# Reading a minibinder's interface with an ArsR family regulator

The starting design is a 90-residue minibinder that lays two helices against an ArsR family transcriptional regulator from Thermoprotei.

Target sequence, possibly a single domain: MTSNIKKDFIERVLSSPGRYRVLKYLLINGGGNINKISRELDLSYSLVKKYLEEMISVGIVEEIRLGRTRYFTPVWTDPRLRILKELIDSEREE

Starting binder: MDEELFDEMFLELDKMYKEIRAKLAKDENASDEVIELWEEAQELMSRFISSKNIEEAEKPFEKFFKIYEEIVELVEEEEEEKKKKKKKKK

This is the structural model for those sequences.
Amino acid sequence: MTSNIKKDFIERVLSSPGRYRVLKYLLINGGGNINKISRELDLSYSLVKKYLEEMISVGIVEEIRLGRTRYFTPVWTDPRLRILKELIDSEREE
Amino acid sequence: MDEELFDEMFLELDKMYKEIRAKLAKDENASDEVIELWEEAQELMSRFISSKNIEEAEKPFEKFFKIYEEIVELVEEEEEEKKKKKKKKK
Repeated sequence: MTSNIKKDFIERVLSSPGRYRVLKYLLINGGGNINKISRELDLSYSLVKKYLEEMISVGIVEEIRLGRTRYFTPVWTDPRLRILKELIDSEREE
Repeated sequence: MDEELFDEMFLELDKMYKEIRAKLAKDENASDEVIELWEEAQELMSRFISSKNIEEAEKPFEKFFKIYEEIVELVEEEEEEKKKKKKKKK
């Protein structure tokens, strides 16, 4: 049961505008911190933090500390993220 | 695109990326310059993933490698300056 949650998370993200926007931001920019993501997407700090923690728990996002700021990056070895990035890129090149 | 060559290039980038992460995780006082370079490295990783062919992939790959070298050098210089200041306080 719980192992299948990772397999279904991309579908859940694609059906959730807020989660999709956060993940898309990370894929386009290569990463971000909560304050920058919150400001640029006009989402509350707590909501962005919640979404990032969910993505960490399913293994598609990693966290690193940079000075006093926590920074979050896509797990690029996940082939689903590379495929999603390609789809996003194809829309933006127009 | 030559997927084997692309995958080999990606594995090298991922290795450098993990080395940068490890160095920065130890550096509680990373300078603004190091942080800006790391952010540029993240953008280059994203550009590499977006490459349609090996020709497009080579440029972000080479720039990432140069940024990796700069980050390593800057972190080491910051540590050497701290050691010199400790010795002068004798």

The binder's first helix reaches the target's strand residues Glu62, Ile64, Leu66 and Thr73, plus Trp76 and Thr77 in a loop. Its second helix runs from those strands past Trp76 to the target's helical Lys85 and Asp89. Every structure and outcome here comes from computer prediction, with nothing measured in a laboratory.

## 1. Leu24Asn

Leu24, in the binder's first helix, rests against the target's Leu66. Can an amide do the same job?

The substitution is predicted to impair binding. Asn24 still meets Leu66, but a polar group probably suits that greasy neighbor poorly. The binder's Arg21 also loses a backbone hydrogen bond to the target's Glu63.

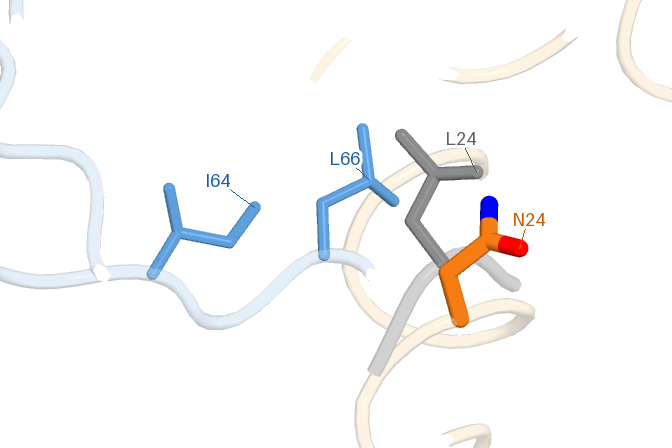
Leu24Asn near Ile64 and Leu66, with the old side chain gray, the new one orange and target residues blue. Only one of the repeated predictions is pictured each time, with dashes for its possible hydrogen bonds; the text counts only contacts that most of the models share.

## 2. Ser50Ala

Ser50, in the second helix, hydrogen-bonds to the target's Lys85 and Asp89. What happens without its hydroxyl?

The calculation disfavors this design and finds no reliable pose. Alanine's methyl group cannot hydrogen-bond, so the hydroxyl may help anchor this end of the helix.

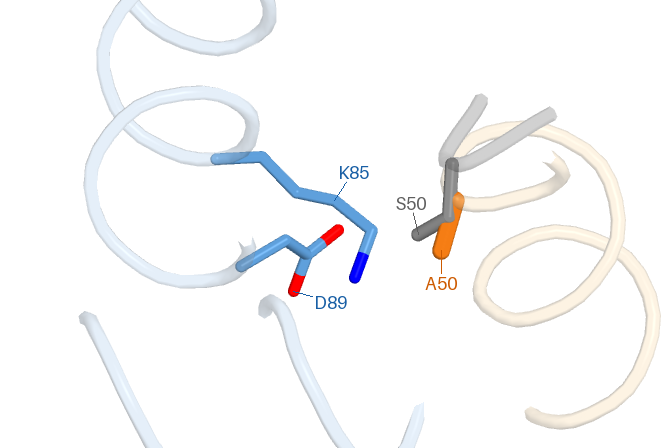
Ser50Ala with the target's Lys85 and Asp89.

## 3. Tyr17Ile/Ile49Ala

Tyr17, in the first helix, touches and hydrogen-bonds to the target's Thr73; Ile49, in the second, lies against its Trp76 and Arg82. How do smaller side chains fare?

Predicted binding weakens. Ile17 makes no consistent contact, and Ala49 keeps only Trp76. Either loss could be responsible, despite new contacts elsewhere.

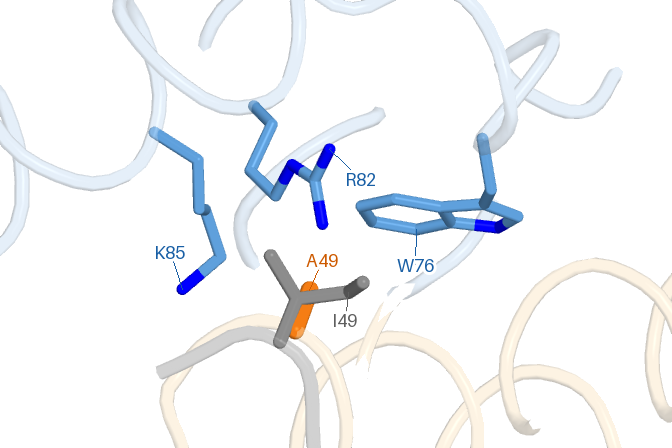
Ile49Ala with the target's Trp76, Arg82 and Lys85.

## 4. Phe10Gln/Trp38Ile

Phe10, in the first helix, meets the target's Trp76 and Thr77; Trp38, in the second, covers its Ile64, Leu66 and Tyr71. Can both rings be replaced?

The pair is disfavored by the calculation. Gln10 hydrogen-bonds to the target's Arg82 and Trp76 backbone, while Ile38 reaches only Leu66. The new bonds apparently do not repay the lost packing.

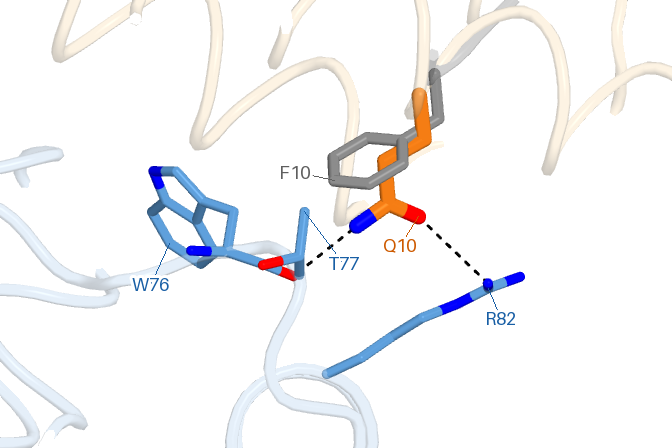
Phe10Gln with the target's Trp76, Thr77 and Arg82.

## 5. Phe10Leu/Arg21His

Phe10 leans on the target's Trp76 and Thr77. Arg21, also in the first helix, forms a salt bridge with the target's Glu62, bonds to its Glu63 backbone and touches Ile64. What does shortening both do?

Predicted binding barely changes, and the baseline stays. Leu10 retains Thr77 and His21 retains Ile64. New contacts, from the binder's Phe6 and Asp14 to the target's Arg82 and Thr77 respectively, may offset the losses.

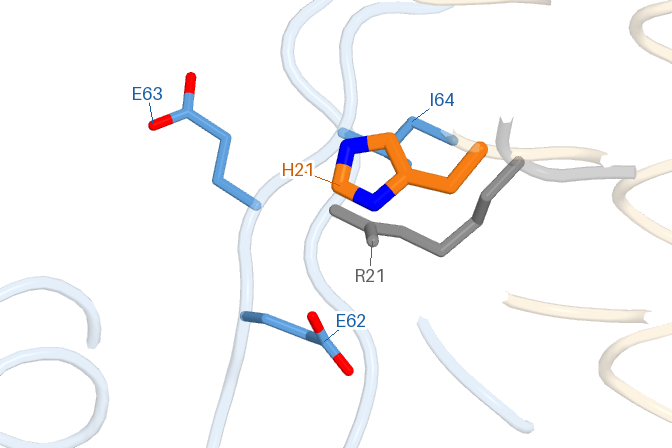
Arg21His with the target's Glu62, Glu63 and Ile64.

## 6. Lys18Arg/Gln42Arg

Lys18, in the first helix, has no regular partner; Gln42, in the second, sits against the target's Gly30 and Thr73. Is there a place for two arginines?

The design is predicted to impair binding, and its placement is uncertain. A long, charged residue may fit poorly at 42, but neither substitution is tested alone.

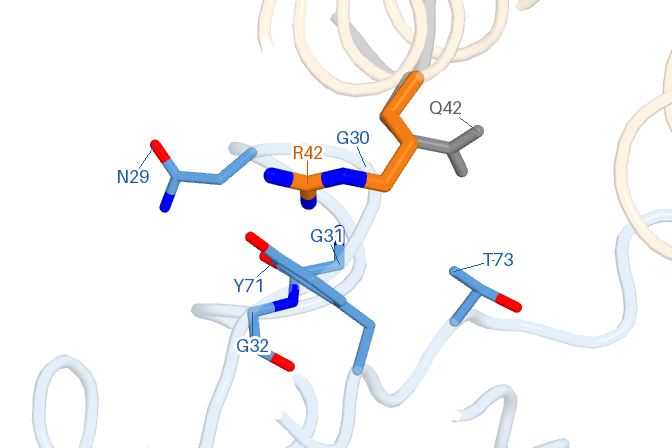
Gln42Arg near the target's Gly30, Tyr71 and Thr73.

## 7. Leu24Phe/Lys52Ser

Leu24 touches the target's Leu66, and Lys52, in a binder loop, pairs with the target's Glu93. What comes of enlarging one and shortening the other?

The calculation prefers the baseline. Phe24 adds contact with the target's Ile64, but Ser52 loses hold of the target. The missing salt bridge may outweigh the added packing, or the ring may itself fit poorly.

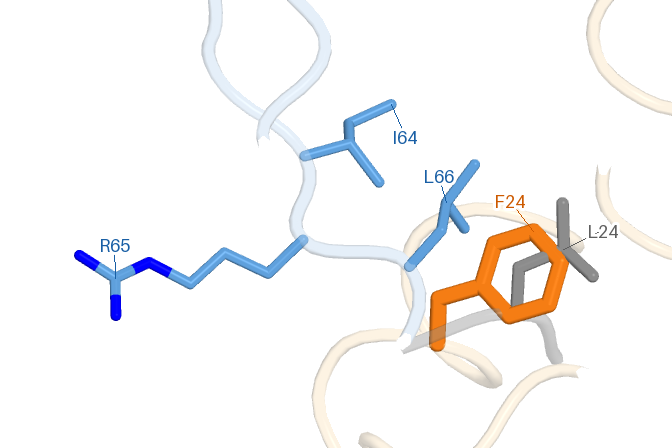
Leu24Phe with the target's Ile64, Arg65 and Leu66.

## 8. Trp38Phe/Gln42Met

Trp38 spans the target's Ile64, Leu66 and Tyr71, while Gln42 meets its Gly30 and Thr73. How do a smaller ring and a nonpolar chain work together?

They are predicted to improve binding, and this design becomes the baseline. Phe38 keeps Ile64 and Leu66, and Met42 lies against Gly30 and Tyr71. Flexible methionine may suit the space beside the smaller ring, though the credit cannot be divided. The binder's Tyr17 and Arg21 lose their hydrogen bonds to the target's Thr73 and Glu63.

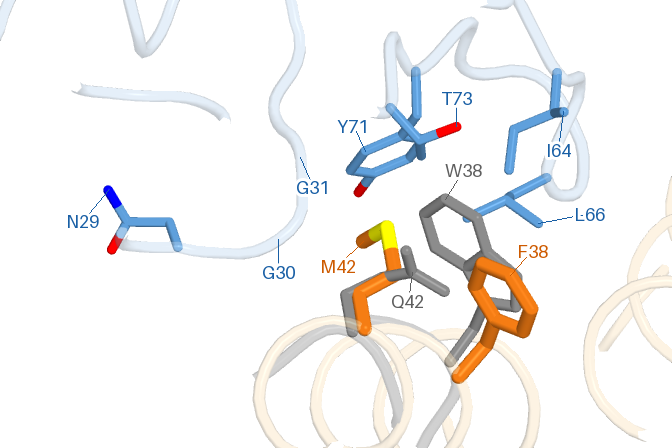
Trp38Phe/Gln42Met near the target's Gly30, Ile64, Leu66 and Tyr71.

## 9. Arg21Lys

Arg21 now pairs with the target's Glu62 and touches its Ile64. Does the form of the positive charge matter?

Lysine is strongly favored by the calculation and joins the baseline. It keeps both contacts and adds a hydrogen bond to the target's Thr73, perhaps because its compact tip fits between Glu62 and Thr73. The binder's Phe38 and Met42 also gain the target's Tyr71 and Gly31, respectively.

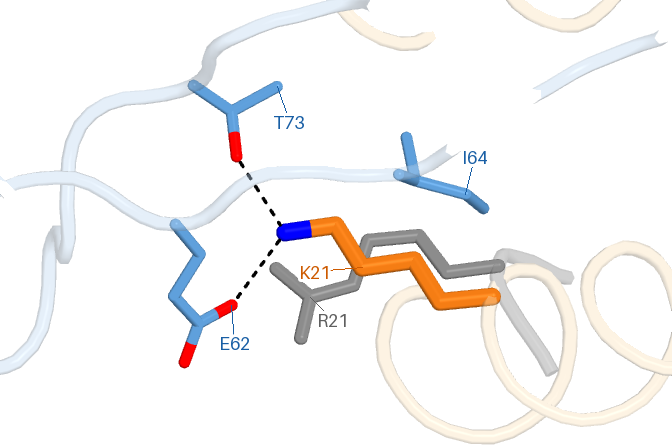
Arg21Lys with the target's Glu62, Ile64 and Thr73.

## 10. Phe10Thr/Glu43His

Phe10 rests on the target's Trp76 and Thr77; Glu43, in the second helix, only grazes its Asn29. What follows from changing both?

This combination is predicted to impair binding. His43 touches Asn29 and bonds to its backbone, but Thr10 scarcely reaches Thr77. Lost ring packing may contribute, as may the loss of the binder's Lys21 and Glu39 hydrogen bonds to the target's Thr73 and Tyr71.

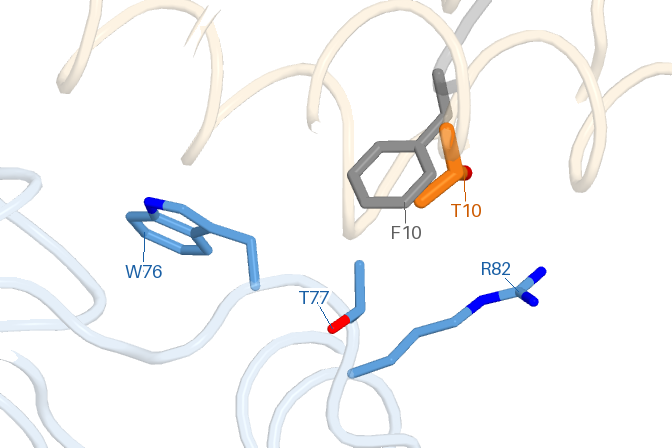
Phe10Thr with the target's Trp76, Thr77 and Arg82.

## 11. Glu28Pro

Glu28, in a binder loop, brushes the target's Gly67. What does rigid proline do here?

The calculation sees little difference, so the baseline stands. Pro28 is just as peripheral, which probably explains the tolerance.

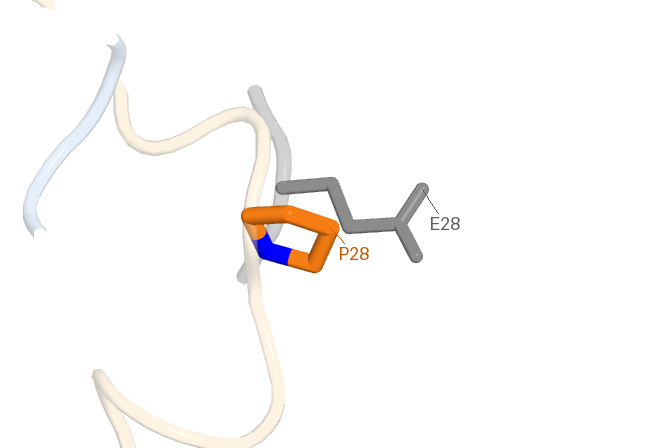
Glu28Pro, with no target residue close enough to be drawn.

## 12. Tyr17Lys/Ser50Trp

Tyr17 now only skims the target's Gly30, Thr73 and Trp76, while Ser50 bonds to its Lys85 and Asp89. How are a new charge and a large ring received?

The design is disfavored by the calculation. Lys17 engages the target's Glu62 and Thr73, while the binder's Lys21 loses Thr73, suggesting competition. Trp50 bonds to the target's Leu27 backbone and packs against Leu27, Lys85, Ile88 and Asp89, but forfeits serine's hydrogen bonds.

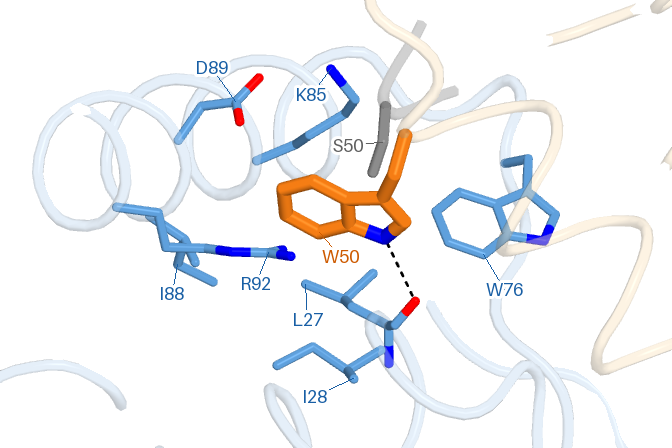
Ser50Trp near the target's Leu27, Lys85, Ile88 and Asp89.

## 13. Phe38Trp/Met42Leu

Phe38 covers the target's Ile64, Leu66 and Tyr71; Met42 meets its Gly30, Gly31, Tyr71 and Thr73. What if tryptophan returns alongside leucine?

Predicted binding falls sharply. Trp38 keeps the same partners, but Leu42 misses Tyr71, and the binder's Lys21 loses its Thr73 bond. A larger ring beside a branched chain may fit less well, though these modest contact changes do not fully explain the drop.

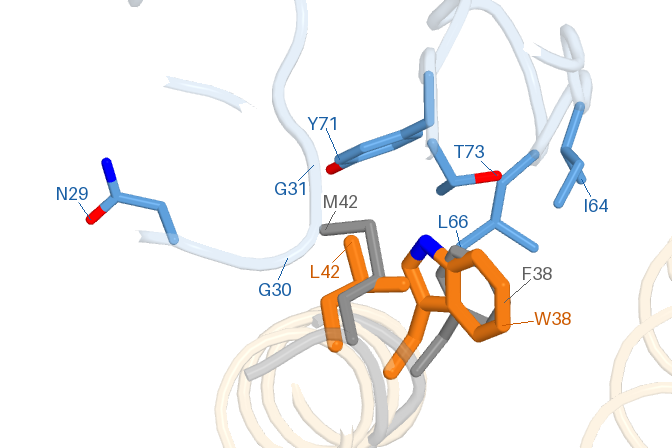
Phe38Trp/Met42Leu near the target's Gly30, Ile64, Leu66 and Tyr71.

## 14. Ser46Tyr

Ser46, in the second helix, bonds to the target's Leu27 and Ile28 backbone and touches its Trp76. How does a large aromatic compare?

It is predicted to impair binding severely. Tyr46 spreads over the target's Leu27 through Gly30 and Lys85, but keeps only the Ile28 bond. The binder's Ser50 loses the target's Asp89, suggesting that the bulk displaces the helix.

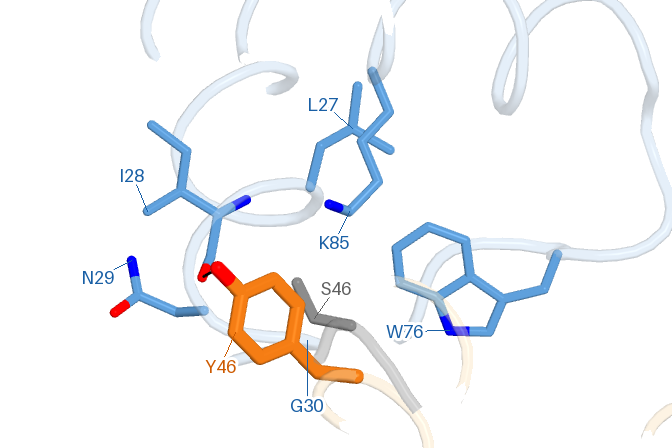
Ser46Tyr near the target's Leu27, Ile28, Trp76 and Lys85.

## 15. Ile49Val

Ile49 now lies against the target's Trp76 and Lys85. Does one carbon matter?

The prediction is essentially unchanged, and isoleucine stays. Valine keeps both contacts, so a smaller branched residue seems sufficient.

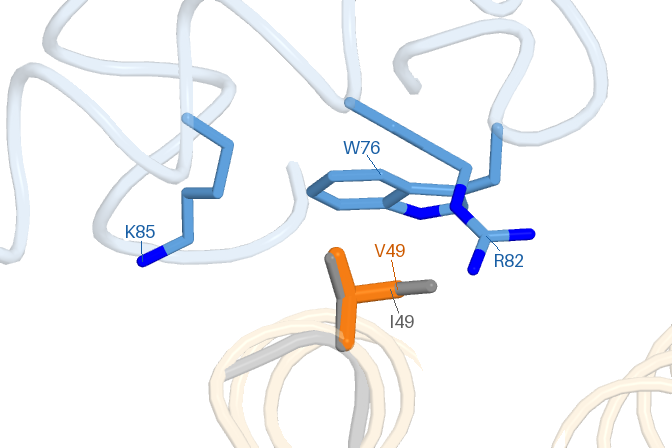
Ile49Val with the target's Trp76, Arg82 and Lys85.

## 16. Phe10Tyr

Phe10 sits against the target's Trp76 and Thr77. What does an added hydroxyl bring?

The calculation strongly disfavors it. Tyr10 keeps both partners, reaches the target's Arg82 and bonds to the Thr77 backbone. These contacts do not explain the result, although burying a hydroxyl could be costly.

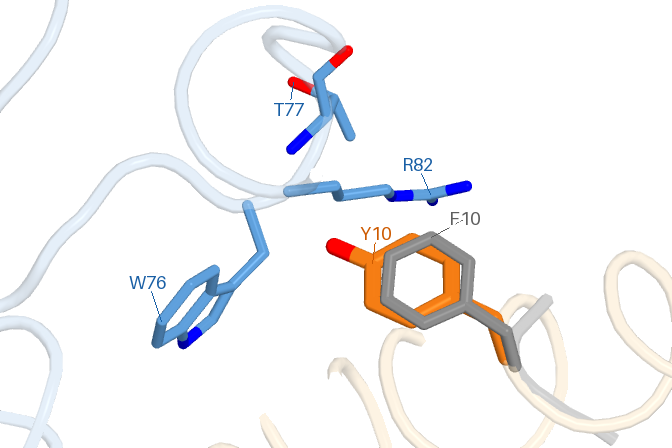
Phe10Tyr with the target's Trp76, Thr77 and Arg82.

## What this target wants

The best design carries Arg21Lys/Trp38Phe/Gln42Met. It is predicted to bind far better than the start, with a confidently modelled interface.

Final binder: MDEELFDEMFLELDKMYKEIKAKLAKDENASDEVIELFEEAMELMSRFISSKNIEEAEKPFEKFFKIYEEIVELVEEEEEEKKKKKKKKK

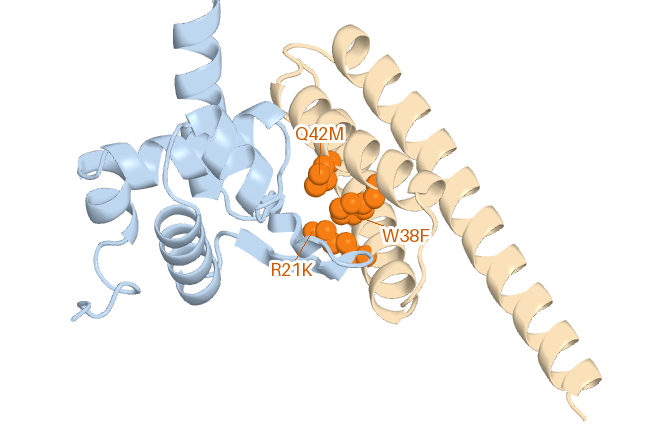
The final complex, with the target pale blue, the binder pale orange and side chains that differ from the start as orange spheres.

Over the target's strands, the predictions favor Lys21 linking Glu62 and Thr73, nonpolar Leu24 against Leu66, and Phe38 together with Met42 across Ile64, Leu66, Tyr71 and the glycine loop. Beside the target's Trp76, they favor keeping Phe10 and a branched hydrophobic residue at 49, either isoleucine or valine. They also favor small hydroxyl side chains at binder positions 46 and 50, bonding to the target's Leu27 and Ile28 backbone and to Lys85 and Asp89. The binder's Lys52 retains its salt bridge with the target's Glu93, though it is never tested alone.

The predictions argue against tyrosine at binder positions 10 or 46, asparagine at 24, alanine at 50, and Trp38 paired with Leu42. On this surface, added contacts alone are a poor guide to predicted binding.